# Side-chain replacements in a nanobody against a heavy metal-binding domain protein

The target, a heavy metal-binding domain-containing protein from Erysipelotrichales, has the sequence: MIISALPYYLDQTVIEDLGYIYAYDDQLMLSRIVDDSIKEAMKELTKKAEKRGANAILGVHMTITENSRVMLSGQAVVIANVE

The starting binder, a 126-residue nanobody, has the sequence: QVQLVESGGGPVEAGGSLRLSCAASGRTSSISTLAWFRQAPGKEREFLSVLDWSGGRTSIADSVKGRFTMSRDPAKITVYLQMNGLKPEDTAVYYCAATDLTIYDEPLFGYLVDDWGQGTQVTVSS

The site spans the target's N-terminal strand and loop (M1 to D11), a helical face (D35 to T46), V60 and M62, and the C-terminal V82 and E83. Numbering is sequential along each chain and follows no antibody scheme. All structures and binding changes here are computed predictions, not measurements. Each mutant is built on and compared with the template, the best design so far.

## CDR2 and the CDR3 loop

The starting design has no reliable placement on the target, so its residues have no assignable contacts. The first mutant combines D52H in CDR2 with Y104F in CDR3. Its predicted recognition of the target is poorer. Its placement is also uncertain, leaving the loss unexplained.

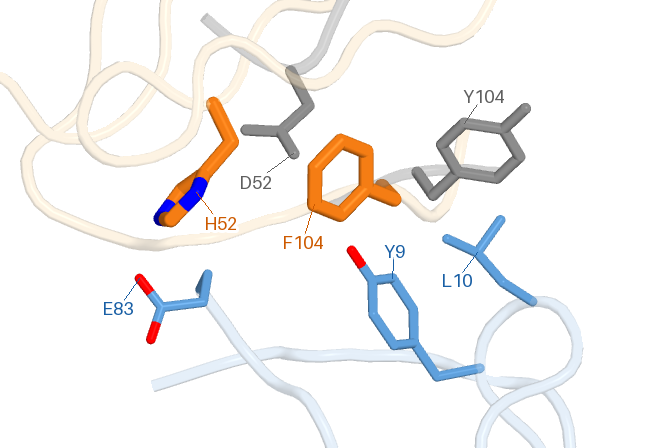
Y104F and D52H near target Y9, L10 and E83, with old side chains gray, new ones orange and target residues blue. These views use one predicted model apiece and draw its polar contacts as dashes; the text follows the consensus of the predictions, so the two can differ.

T102W, I103Y, P107N and Y111V together remodel CDR3. Set against the template, the modelled affinity comes out behind. Two new aromatic rings bring no settled pose, and no single replacement can be blamed.

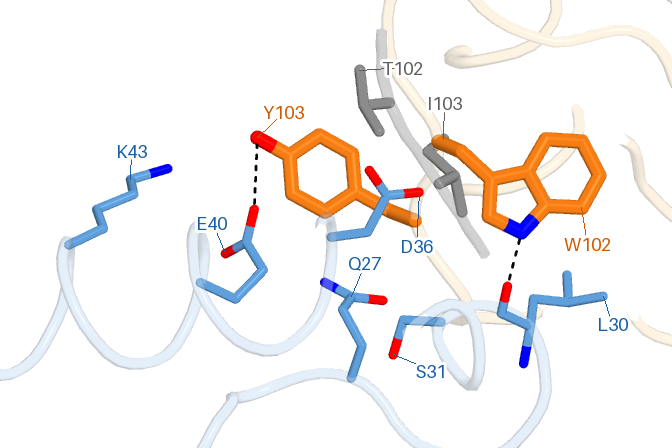
T102W and I103Y near target Q27, L30, S31, D36, E40 and K43, with the old binder laid onto the new pose.

P107Y alone exchanges a rigid CDR3 proline for tyrosine. This form is predicted to perform worse than the template, with no dependable contacts to show why.

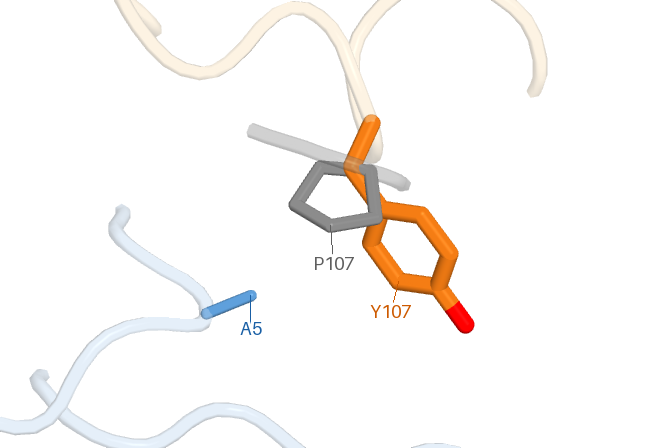
P107Y beside target A5.

I103T puts a smaller, polar side chain into CDR3. The mutant is expected to be a weaker binder than the template, and its position on the target remains unresolved.

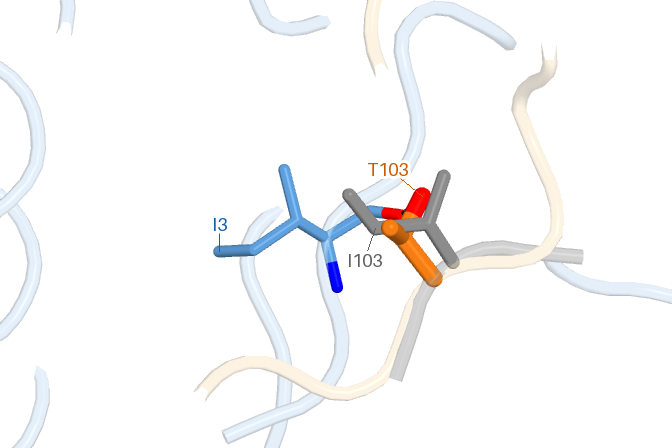
I103T beside target I3.

L101G removes one CDR3 side chain, while L112I shifts the branching of another. The pair is a setback for predicted binding. Glycine may loosen the loop, but there is no trustworthy pose against which to check this.

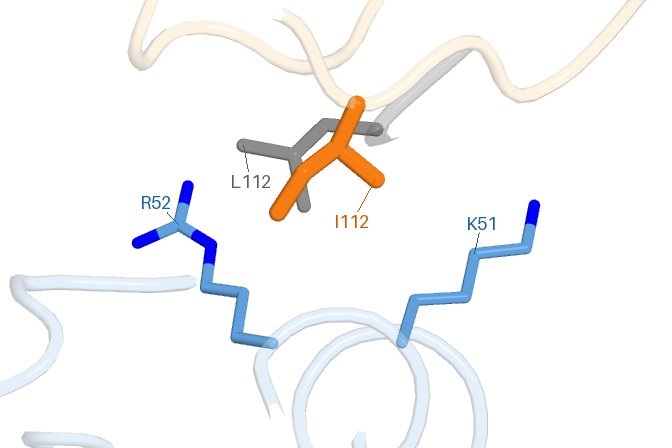
L112I near target K51 and R52, with the old binder laid onto the new pose.

L101Y and Y104L, again made in the starting design, swap a leucine and a tyrosine within CDR3. Computed binding rises, and this mutant becomes the template. The binder now has a defined pose, with Y101 against target I3 and M42 and L104 against target Y9 and L10. The ring plausibly bridges strand and helix while leucine fits the nonpolar loop surface, although their contributions cannot be separated.

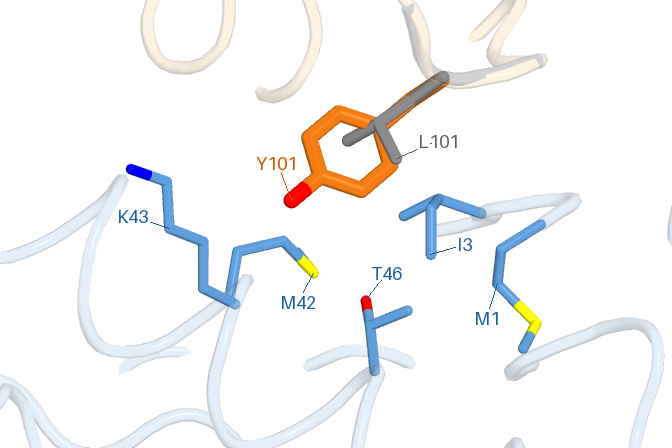
L101Y among target M1, I3, M42, K43 and T46.

## The target's N-terminal strand and neighbouring helix

T33S alters a CDR1 residue with no stable contact, and I103T alters one that rests on target I3. Predicted recognition is better, and both are carried forward. S33 makes no lasting contact either, but T103 keeps the packing and adds a hydrogen bond to the backbone of target I3, while binder L108 now meets target S4. I103T was unfavorable in the starting design, so its hydroxyl may help only once the loop is seated. A contribution from T33S remains possible.

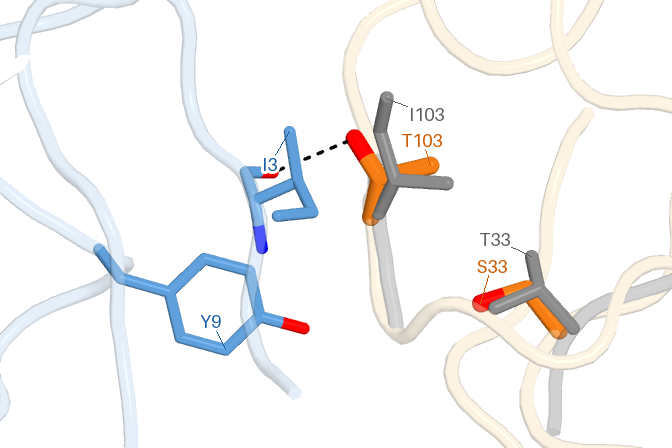
I103T and T33S with target I3 and Y9.

Y111R replaces a ring lying against target I38 and M62 with a charged side chain. Modelled affinity comes out far behind the template, and the binder can no longer be placed reliably. In this template, the pose probably depends on the ring's nonpolar packing.

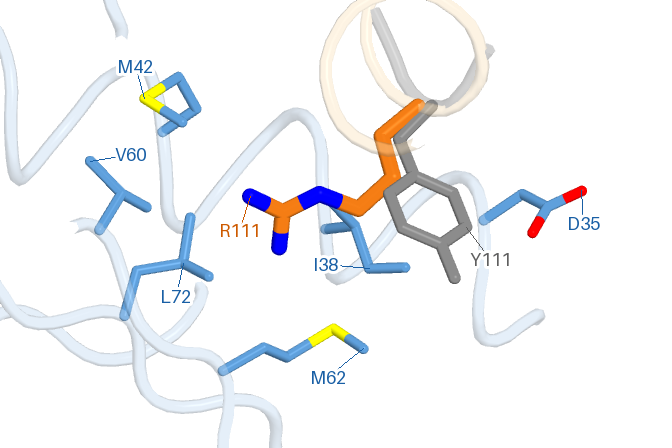
Y111R laid onto the template's pose, near target D35, I38, M42, V60, M62 and L72.

Y101F removes the hydroxyl from the ring that touches target I3 and M42. This form is predicted to perform worse than the template. F101 keeps both contacts and also reaches target T46, so lost packing does not explain the result. The hydroxyl may suit the polar surroundings of the patch.

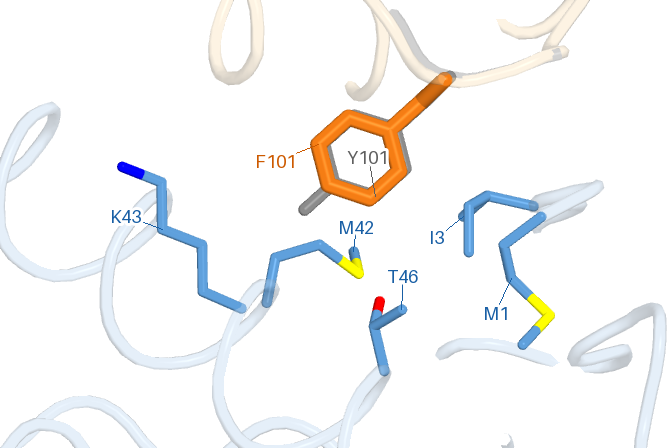
Y101F among target M1, I3, M42, K43 and T46.

T102R changes a residue that forms backbone-to-backbone hydrogen bonds with target M1 and I3 and touches target I2 and Y9. The mutant is a stronger predicted binder and becomes the template. R102 gives up the Y9 contact but keeps the others, adding a hydrogen bond to the backbone of target V82 and a salt bridge with target E83. Its length and positive charge appear to let it engage both ends of the target chain.

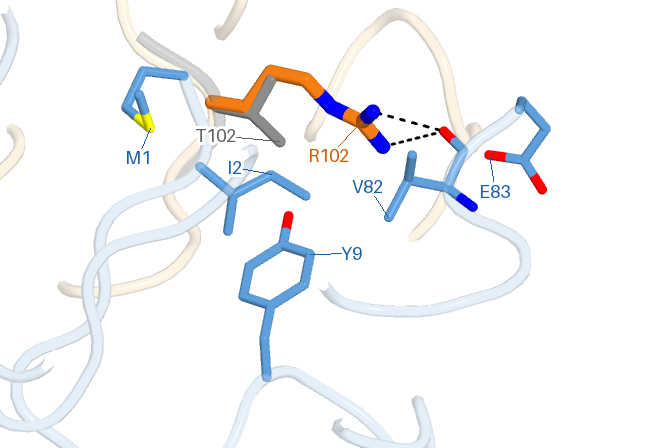
T102R with target M1, I2, Y9, V82 and E83.

## CDR1, CDR2 and the flanks of CDR3

S32G removes a CDR1 side chain that has no persistent target contact. It is an improvement for computed binding and is retained. G32 has no such contact either, so any benefit is presumably indirect, perhaps through greater backbone freedom.

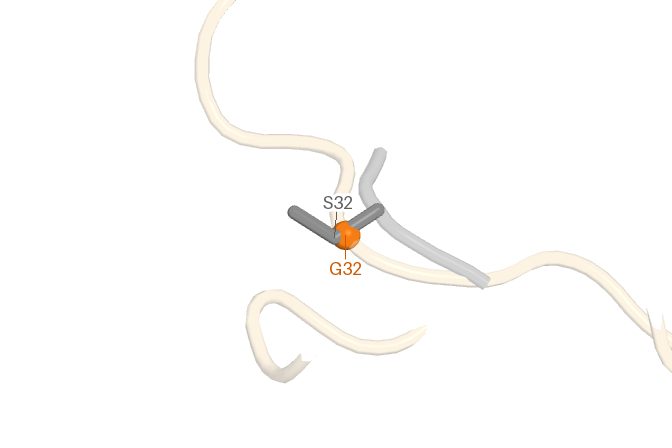
S32G, with no target residue close enough to be drawn.

D52F and D114L replace two aspartates with hydrophobic residues. Binder D52 hydrogen-bonds to target Y9, whereas D114 only grazes target K39. Predicted binding drops sharply, and the pose becomes uncertain. Losing the hydrogen bond and crowding target Y9 is a plausible cause, though D114L may share responsibility.

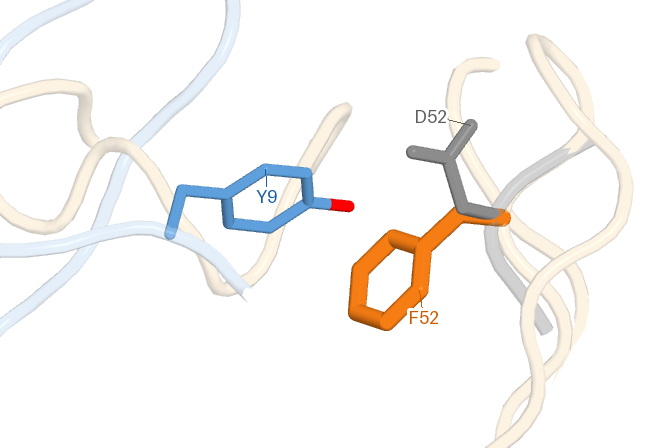
D52F laid onto the template's pose, beside target Y9.

S54R changes a CDR2 residue in marginal contact with target E83, and L112N changes one lying against target K39 and M42. Modelled recognition is poorer. R54 still only brushes E83, forming no salt bridge, and N112 keeps M42 but loses K39. Leucine probably covers the nonpolar stem of that lysine better than asparagine can.

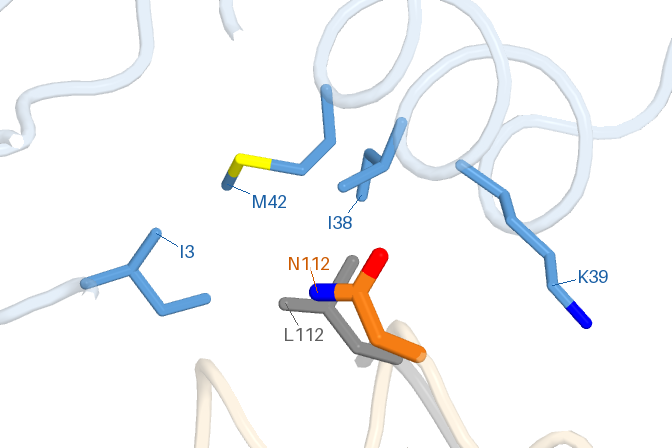
L112N near target I3, I38, K39 and M42.

The next mutant combines D100S, P107Y, Y111R and V113I. In the template, D100 and P107 lack stable contacts, Y111 lies on target I38 and M62, and the V113 backbone hydrogen-bonds to target K39. Predicted affinity comes out ahead, and all four enter the template.

R111 now forms a salt bridge with target D35 while resting on target I38, and Y107 lightly touches target M62. I113 keeps the backbone bond, and S100 makes no steady contact. Since Y111R alone was strongly unfavorable, context evidently matters. Y107 may partly substitute for the lost ring, but the other replacements, or the intervening T102R and S32G, could also be what accommodates arginine.

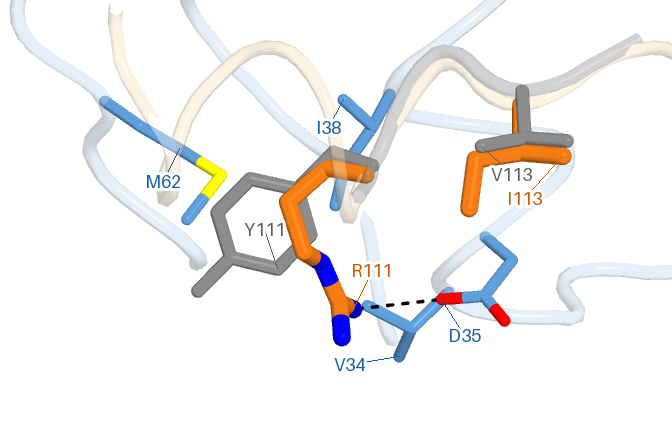
Y111R and V113I near target V34, D35, I38 and M62.

## The nonpolar patches at target M42 and L10

Y101Q replaces the ring on target I3 and M42, and D114Q neutralizes a residue at the fringe of target K39. This form is expected to bind less well than the template. Both glutamines keep their predecessors' partners, while a hydrogen bond from binder R102 moves from the backbone of target V82 to that of E83. Glutamine probably offers a poorer packing surface than tyrosine, although its effect is not isolated.

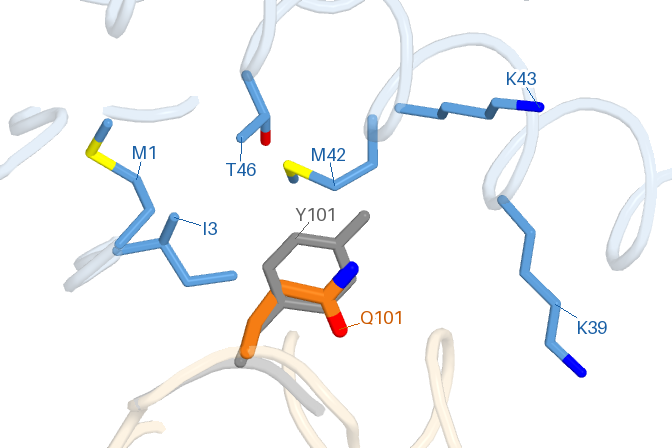
Y101Q among target M1, I3, K39, M42, K43 and T46.

L104N puts an amide in place of the leucine that touches target Y9 and L10. The mutant is a weaker predicted binder than the template. N104 retains only L10, and the neighbouring binder D105 loses its hydrogen bond to target S4. Leucine therefore seems both to cover this patch and to position the adjacent part of the loop.

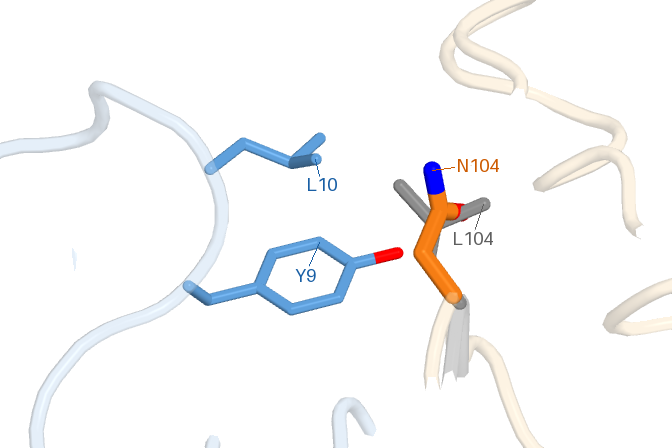
L104N beside target Y9 and L10.

## The interface as a whole

The best design carries S32G, T33S, D100S, L101Y, T102R, I103T, Y104L, P107Y, Y111R and V113I. It has a confidently modelled interface and is predicted to bind far better than the starting nanobody.

Its sequence is: QVQLVESGGGPVEAGGSLRLSCAASGRTSSIGSLAWFRQAPGKEREFLSVLDWSGGRTSIADSVKGRFTMSRDPAKITVYLQMNGLKPEDTAVYYCAATSYRTLDEYLFGRLIDDWGQGTQVTVSS

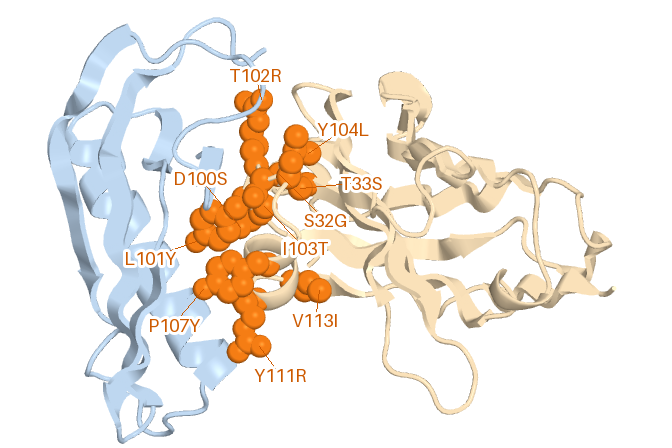
The whole complex, with the target pale blue, the binder pale orange and side chains that differ from the start as orange spheres.

The predictions favor a CDR3 that lies along the target's N-terminal strand. Binder R102 pairs with the backbone of target M1 and I3 and reaches target V82, although its earlier salt bridge with E83 is not among the final contacts. Binder T103 adds a hydrogen bond to the strand. On either side, tyrosine is preferred at 101, over target I3 and M42, and leucine at 104, over target Y9 and L10.

Along the helix, the models favor leucine at binder position 112, a backbone hydrogen bond from 113 to target K39, and a side chain at 111 that covers target I38. Arginine there also pairs with target D35, but is favored only alongside other replacements. Binder D52 hydrogen-bonds to target Y9. Binder R57 pairs with target D11, D105 bonds to target S4 and A5, and L108 covers the strand and target V60, though these last three positions are untested.

The predictions argue against phenylalanine at 101, asparagine at 104 and an unaccompanied arginine at 111. With less certainty, because the replacements come in pairs, they also disfavor polar amides at the packing positions 101 and 112 and a bulky ring in place of the aspartate at 52.